# Side-chain edits in a minibinder for GTP-dependent dephospho-CoA kinase

A lysine at the end of a helix marks this site on GTP-dependent dephospho-CoA kinase. It offers a binder a positive charge, a hydrocarbon stem and a backbone open to hydrogen bonding, with leucines and phenylalanines close by. The structures and binding effects described here are computed rather than measured, and may be mistaken.

Target sequence: MAKNLRIPKSNRHSYAEPLDFLIAGTREETIAQVEKIFKDKLKFGLLLNFYLVGDIVAQDFLSNEFLNTFVKICVIDEKTQRSQIDMDFEGKFEEIIEFQNPAGTINKDCWEIFRKIIISNKKTLVKITEGEEDLLILPLILEIPINEEEGNFAFYGQPPITDSKFIIPEGIVVVTVNKKIQEKVRRILTAIDKLS

Starting binder, 90 residues: GELEAYEAKFDEFLEAVQASGDAALAQEFIRQVYAVYREGLRAIEAVAEADGGGNSPAAIEEMERIYDETLDRLIELLDELIAELRRRAQ

This is the structural model for those sequences.
């Protein structure tokens, strides 16, 4: 997309639905399920590439020796990881990129950044030094390549939503990156563009 | 049977991969395992297609044979990859 996109705060609930499969539960419960699911996929012939958006998701994957093996990109804003967790994430990455993404927006420059990272094939940490990372899941999904030989999976945290229109449990969203999901994301971005 | 042996060997392989700490090597070795697995599944699919869905007793027996052979090949490959990972760790 060639311009910055913005979601007004009053419309954020309209885009709060999980993009794909929600694994509901506590962090301990969800990461155990993710590990089991993807060990099974690996055993039965699926190559794994993991793309993470969010501090908590990144921390849980990077602290898990199995899941960390397959991480390709993490996007974090460093606002939530301070309490009691191993702080040496940066040593796990081949490249670290700093980026600004004002809250509620998708900065147009993210497209080139993600494209460049994916072409380099380096395990990369993207640090959002100002703003928020959550909407960047959308352009990231669109830049991930599609092929039969590799399973590409994106992950982000789902906060609990208890508003009368939406009742969505807390958990982790697992996005199988395929053409159907990319078309869904394009429709979402088109709708966001119309609101901007 | 062969499936249980494969699963145990795969778990041993994953432990060796994690101990090596070499993500690029891990990805390379996993691709080798994937290639053998996929070759076996394609061979099973070909038997099923030739039999109009694979429901005859002869087709079922042949598909089971190919699956067991594939698992045996995978176990042998995994043994070789584990040995290589351990050698590189020395």
């Amino acid at each position: 997309m060639a311009k910055n996109l913005r979601i007004p705060k009053s419309n954020r609930h309209s885009y709060a639905e999980p993009l794909d499969f929600l694994i509901a539960g506590t962090r301990e419960e969800t990461i155990a399920q993710v590990e089991k699911i993807f060990k099974d996929k690996l055993k039965f012939g699926l190559l794994l590439n993991f793309y993470l958006v969010g501090d908590i998701v990144a921390q849980d994957f990077l602290s898990n020796e199995f899941l960390n093996t397959f991480v390709k990109i993490c996007v974090i804003d460093e606002k939530t990881q301070r309490s009691q967790i191993d702080m040496d994430f940066e040593g796990k990455f081949e490249e670290i990129i700093e980026f600004q993404n004002p809250a509620g927006t998708i900065n147009k420059d993210c497209w080139e950044i993600f494209r460049k990272i994916i072409i380099s094939n380096k395990k990369t940490l993207v640090k959002i030094t100002e703003g928020e990372e959550d909407l960047l899941i959308l352009p990231l999904i669109l830049e991930i390549p599609i092929n039969e030989e590799e399973g590409n999976f994106a992950f982000y945290g789902q906060p609990p939503i208890t508003d009368s229109k939406f009742i969505i449990p807390e958990g982790i969203v697992v996005v199988t990156v395929n053409k159907k999901i990319q078309e869904k994301v394009r429709r979402i971005l088109t709708a966001i563009d119309k609101l901007s | 049977g062969e499936l249980e042996a494969y699963e145990a060997k795969f778990d041993e392989f994953l432990e060796a991969v994690q101990a090596s700490g070499d993500a690029a090597l891990a990805q390379e070795f996993i691709r080798q395992v994937y290639a053998v697995y996929r070759e076996g599944l394609r061979a099973i699919e070909a038997v099923a297609e030739a039999d109009g869905g694979g429901n005859s007793p002869a087709a079922i027996e042949e598909m089971e044979r190919i699956y067991d052979e594939t698992l045996d090949r995978l176990i042998e490959l995994l043994d070789e990859l584990i040995a290589e990972l351990r050698r590189r760790a020395q």

The binder meets the target with its first two helices. Each variant is made from, and compared with, the best design so far, called the template.

## 1. Q18→N

True or false: Q18→N changes predicted binding very little.

Result: True, and the template stays. Q18, on binder helix 1, rests against the target's E65 and F66. Asparagine, one carbon shorter, only grazes them, which suggests that the glutamine's contact contributes little.

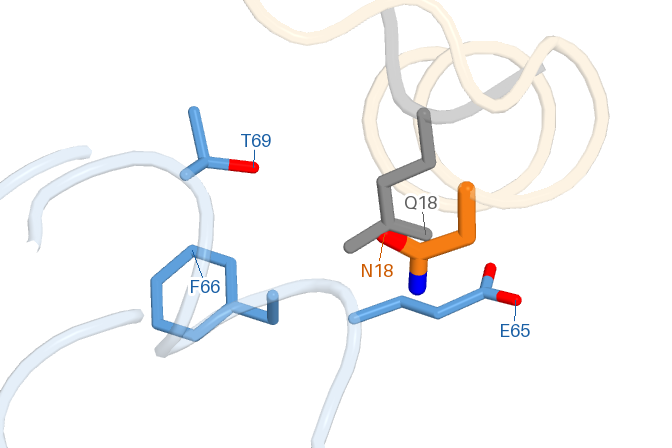
Q18→N beside target E65, F66 and T69, with the old side chain gray, the new one orange and target residues blue. Here and below, any dashes link polar atoms that lie close in one sampled model; the text counts only contacts that most of the models share.

## 2. D11→E

True or false: D11→E weakens predicted binding.

Result: False; it barely shifts, and D11 stays. This helix 1 aspartate forms a salt bridge with target K43. The longer glutamate pairs with target K39 instead, apparently an even exchange.

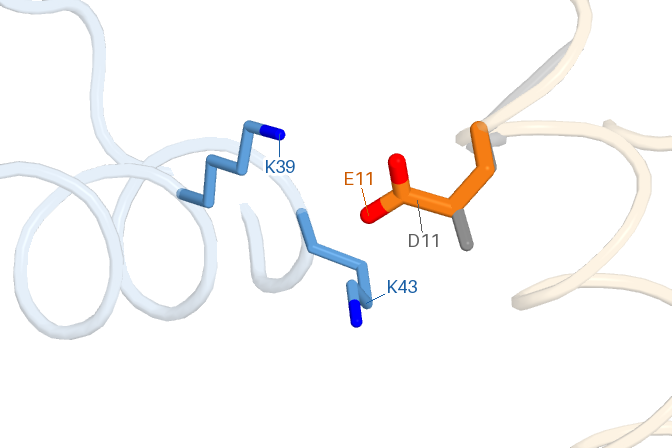
D11→E with target lysines K39 and K43.

## 3. Y37→N

True or false: Y37→N is expected to cost the binder some binding.

Result: True, so Y37 stays. This helix 2 tyrosine lies against F44 and G45 in a target loop. The small, polar asparagine probably cannot cover that surface, though the variant cannot be placed reliably enough to tell.

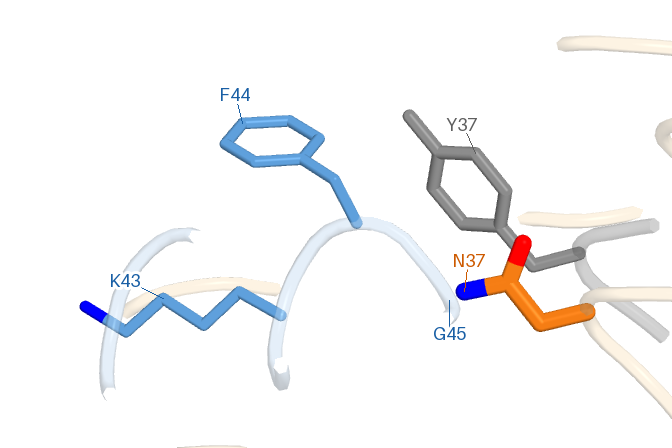
Y37→N near target K43, F44 and G45.

## 4. D11→T

What is the expected affinity change for D11→T?

Result: A decrease, so the template is unchanged. Threonine lacks the charge that pairs D11 with target K43, and its branching suits helices poorly. Its contacts are uncertain, but the tolerance of glutamate suggests that a negative charge matters here.

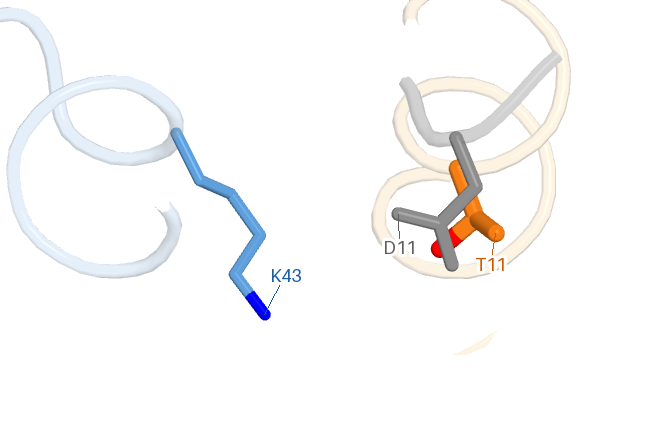
D11→T beside target K43.

## 5. Y34→R

Is the binder predicted to bind better or worse after Y34→R?

Result: Neither; it should be similar, and Y34 stays. From helix 2, the tyrosine lies across target loop residues G45, L46, L47 and E149. Arginine adds a salt bridge to E149 and hydrogen bonds to the G45 and E149 backbones. It gives up L46, however, and binder Y37 loses touch with G45, so gains and losses may cancel.

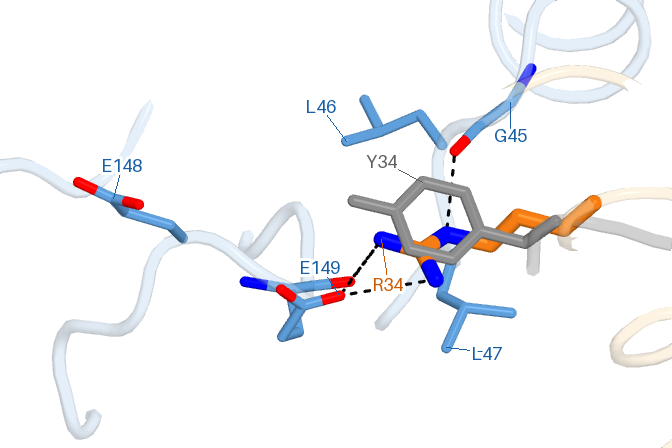
Y34→R among target G45, L46, L47 and E149.

## 6. Q18→M

What is the predicted effect of Q18→M on binding?

Result: Positive, and this variant becomes the template. Where glutamine touches target E65 and F66, methionine settles against F66. Its flexible, nonpolar side chain probably suits the aromatic ring better than the amide of glutamine or asparagine.

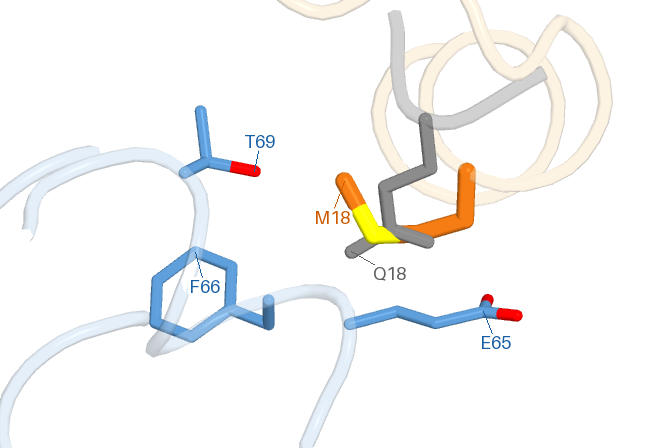
Q18→M near target E65, F66 and T69.

## 7. A23→R

True or false: compared with the template, A23→R changes modelled binding very little.

Result: False; it improves greatly, and R23 joins M18 in the template. Alanine at this helix 2 position makes no lasting contact. Arginine hydrogen-bonds to the backbone of target N68, T69 and V71 and lies against T69 and K123. Its guanidinium group suits the carbonyls typically exposed where a helix ends, which seems to outweigh any repulsion from K123.

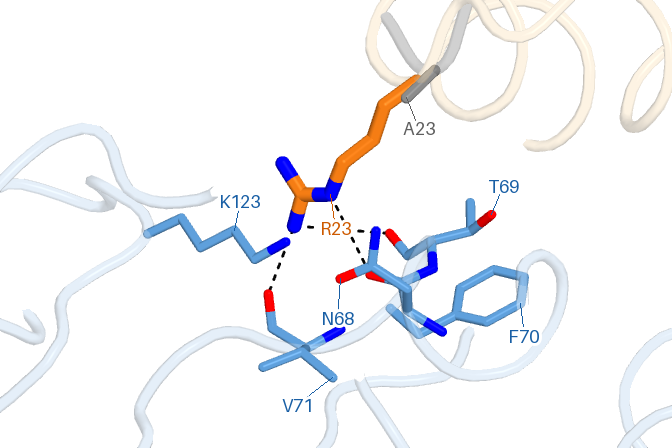
A23→R with target N68, T69, F70, V71 and K123.

## 8. Y6→Q + R23→S

True or false: Y6→Q + R23→S makes for weaker predicted binding.

Result: True, much weaker, and neither edit is kept. On helix 1, Y6 leans on target K43 and hydrogen-bonds to its backbone, whereas glutamine finds no steady partner. Serine 23 keeps contact with target T69, including the backbone bond, and hydrogen-bonds to K123, but the bonds to N68 and V71 disappear.

Binder L3 and E7 also lose packing contacts, while L14, I30 and R31 gain interactions. This variant alone cannot divide the loss between the edits.

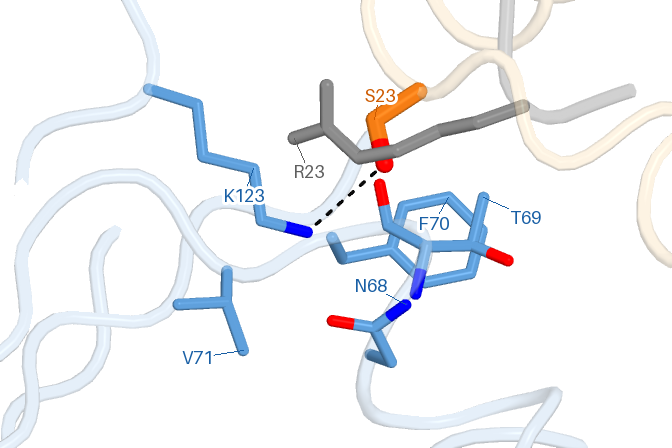
R23→S, one edit of the pair, with target N68, T69, V71 and K123.

## 9. Y6→F

True or false: Y6→F would cost some computed binding.

Result: True, a great deal, so Y6 stays. Phenylalanine lacks only the hydroxyl, yet loses both the backbone hydrogen bond and the packing at target K43. Binder L3 comes away from target F44, and binder E7 from K43 and F44. New contacts from binder I30 to target L47 and binder Y34 to the target's L42 backbone do not compensate. The hydroxyl appears to anchor this end of helix 1.

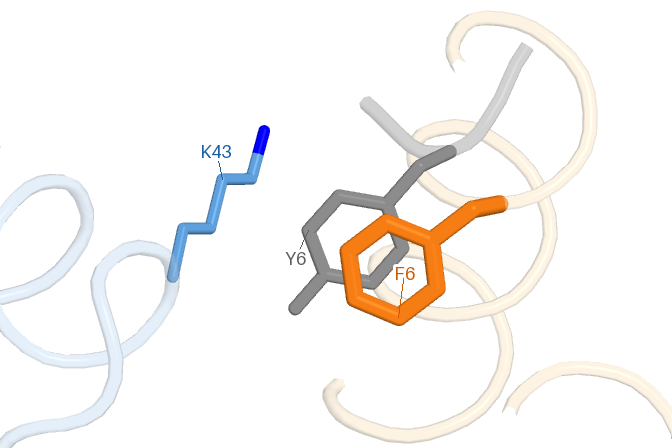
Y6→F beside target K43.

## 10. Y6→T

What affinity change is expected from Y6→T?

Result: A large decrease, and the template stands. The variant has no dependable placement on the target. Threonine has a hydroxyl but is presumably too short to reach the target's K43 backbone as tyrosine does. Together with glutamine and phenylalanine, it suggests that both the ring's reach and its hydroxyl matter.

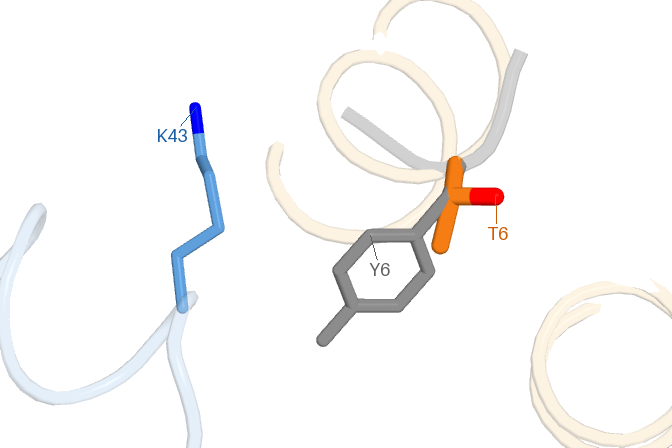
Y6→T beside target K43, with the variant laid onto the template's pose.

## 11. L3→V

Should the binder bind better or worse after L3→V?

Result: Neither; predicted binding is similar, and L3 stays. Leucine, near the start of helix 1, touches target F44, while the shorter valine makes no consistent contact. This contact seems dispensable, so its loss alone probably does not explain the position 6 results.

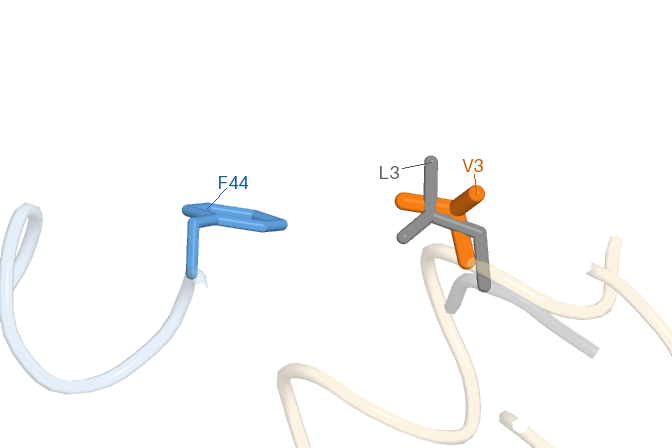
L3→V near target F44.

## 12. M18→D

How does M18→D affect predicted binding?

Result: Negatively, and by a wide margin, so M18 stays. In the template, methionine lies against target E65 and F66. Aspartate's contacts cannot be assigned with confidence, but it would bring a negative charge toward a glutamate and a nonpolar ring. Since the similarly sized asparagine does about as well as glutamine, charge may add to the cost of lost packing.

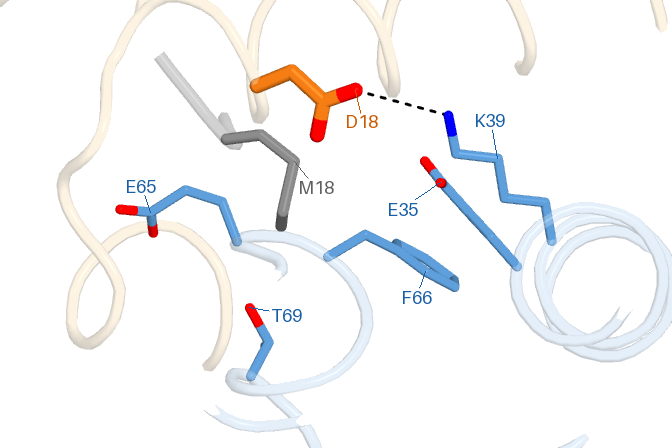
M18→D with target K39, E65, F66 and T69.

## 13. R23→S

True or false: R23→S alone leaves predicted binding nearly unchanged.

Result: False; it deteriorates sharply, and R23 stays. Serine only brushes target N68, T69 and K123, without arginine's backbone hydrogen bonds. Binder Y34 also loses its bond to the backbone of target E149. This edit is thus enough for a large predicted loss without Y6→Q, probably because serine, like alanine, lacks the reach.

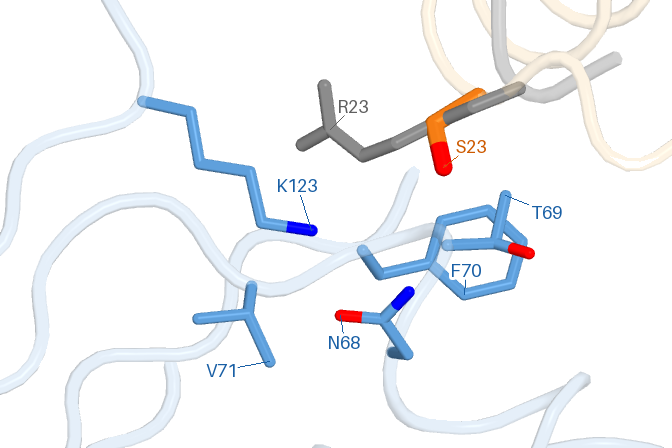
R23→S with target N68, T69, F70, V71 and K123.

## 14. Q27→L + I30→F

True or false: Q27→L + I30→F weakens modelled binding.

Result: False, it becomes stronger, and both helix 2 edits enter the template. Leucine 27 trades glutamine's hydrogen bond to the target's T69 backbone for packing against T69 and F70. Phenylalanine 30 meets target L42 and F70, as isoleucine does, but with a larger ring surface.

Elsewhere, binder E7 gains a salt bridge to target K43, and binder R23 loses its bond to target N68. Fuller nonpolar cover around F70 may explain the gain, though neither edit can be credited alone.

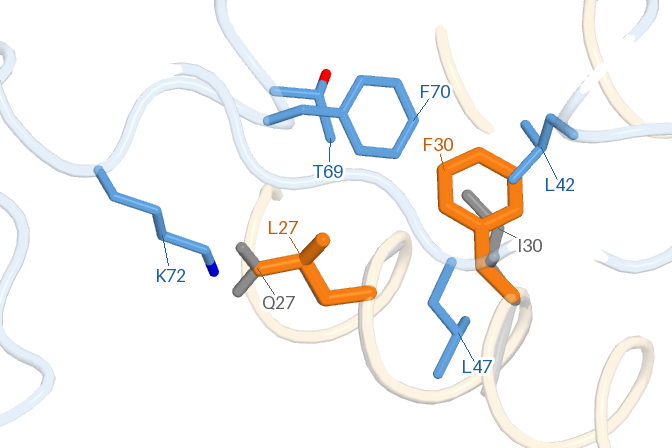
Q27→L + I30→F among target L42, L47, T69 and F70.

## 15. R31→V

True or false: R31→V is predicted to cost some binding.

Result: False; binding is expected to hold, and the template keeps R31. From helix 2, both arginine and valine rest on target L47. Arginine seems to serve mainly through its hydrocarbon stem, with little help from its charge.

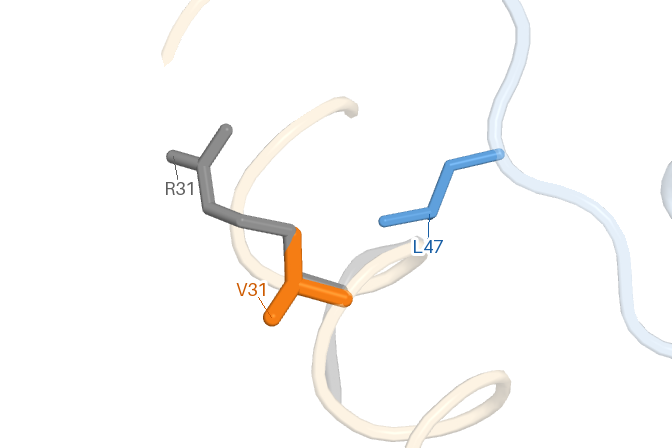
R31→V beside target L47.

## 16. L27→V

What is the expected affinity change for L27→V?

Result: A large decrease, so L27 stays. Valine loses leucine's hold on target T69 and F70 and merely skims L47. Other binder contacts go too: E7 with target F44, R23's packing against T69, and Y34's bond to the E149 backbone. Binder F30 newly reaches L47. Nonpolar character alone appears insufficient at position 27, where leucine's length and greater helix preference may both count.

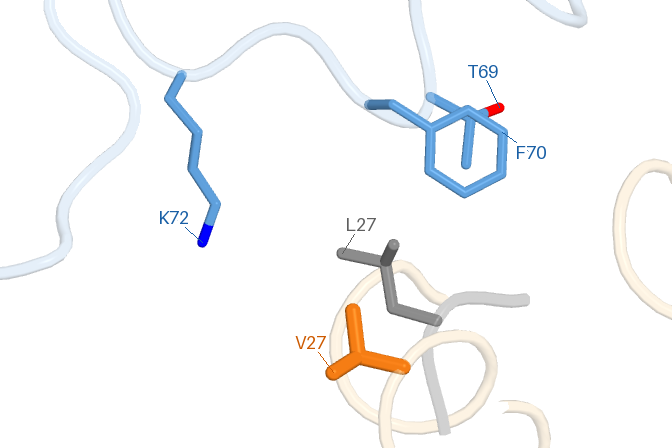
L27→V near target T69, F70 and K72.

## What this target wants from a binder

The best design carries Q18→M + A23→R + Q27→L + I30→F. Its interface is confidently modelled, and it is predicted to bind far better than the start.

Final sequence: GELEAYEAKFDEFLEAVMASGDRALALEFFRQVYAVYREGLRAIEAVAEADGGGNSPAAIEEMERIYDETLDRLIELLDELIAELRRRAQ

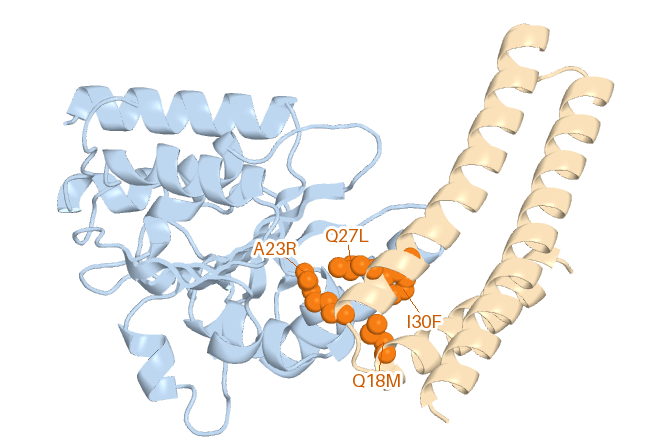
The final complex, with the target pale blue, the binder pale orange and side chains that differ from the start as orange spheres.

On binder helix 1, the predictions favor tyrosine at position 6 to hydrogen-bond to the target's K43 backbone, an acidic residue at 11 to pair with K43 or K39, and methionine at 18 against F66. On helix 2, they favor arginine at 23 to reach the target backbone at T69 and V71, leucine at 27 together with phenylalanine at 30 around F70, and tyrosine at 37 against F44 and G45.

Other binder positions look more forgiving, with valine tolerated at 3 and 31 and arginine at 34. The predictions argue against removing the hydroxyl or ring at 6, putting threonine at 11 or aspartate at 18, and shortening the side chains at 23, 27 or 37.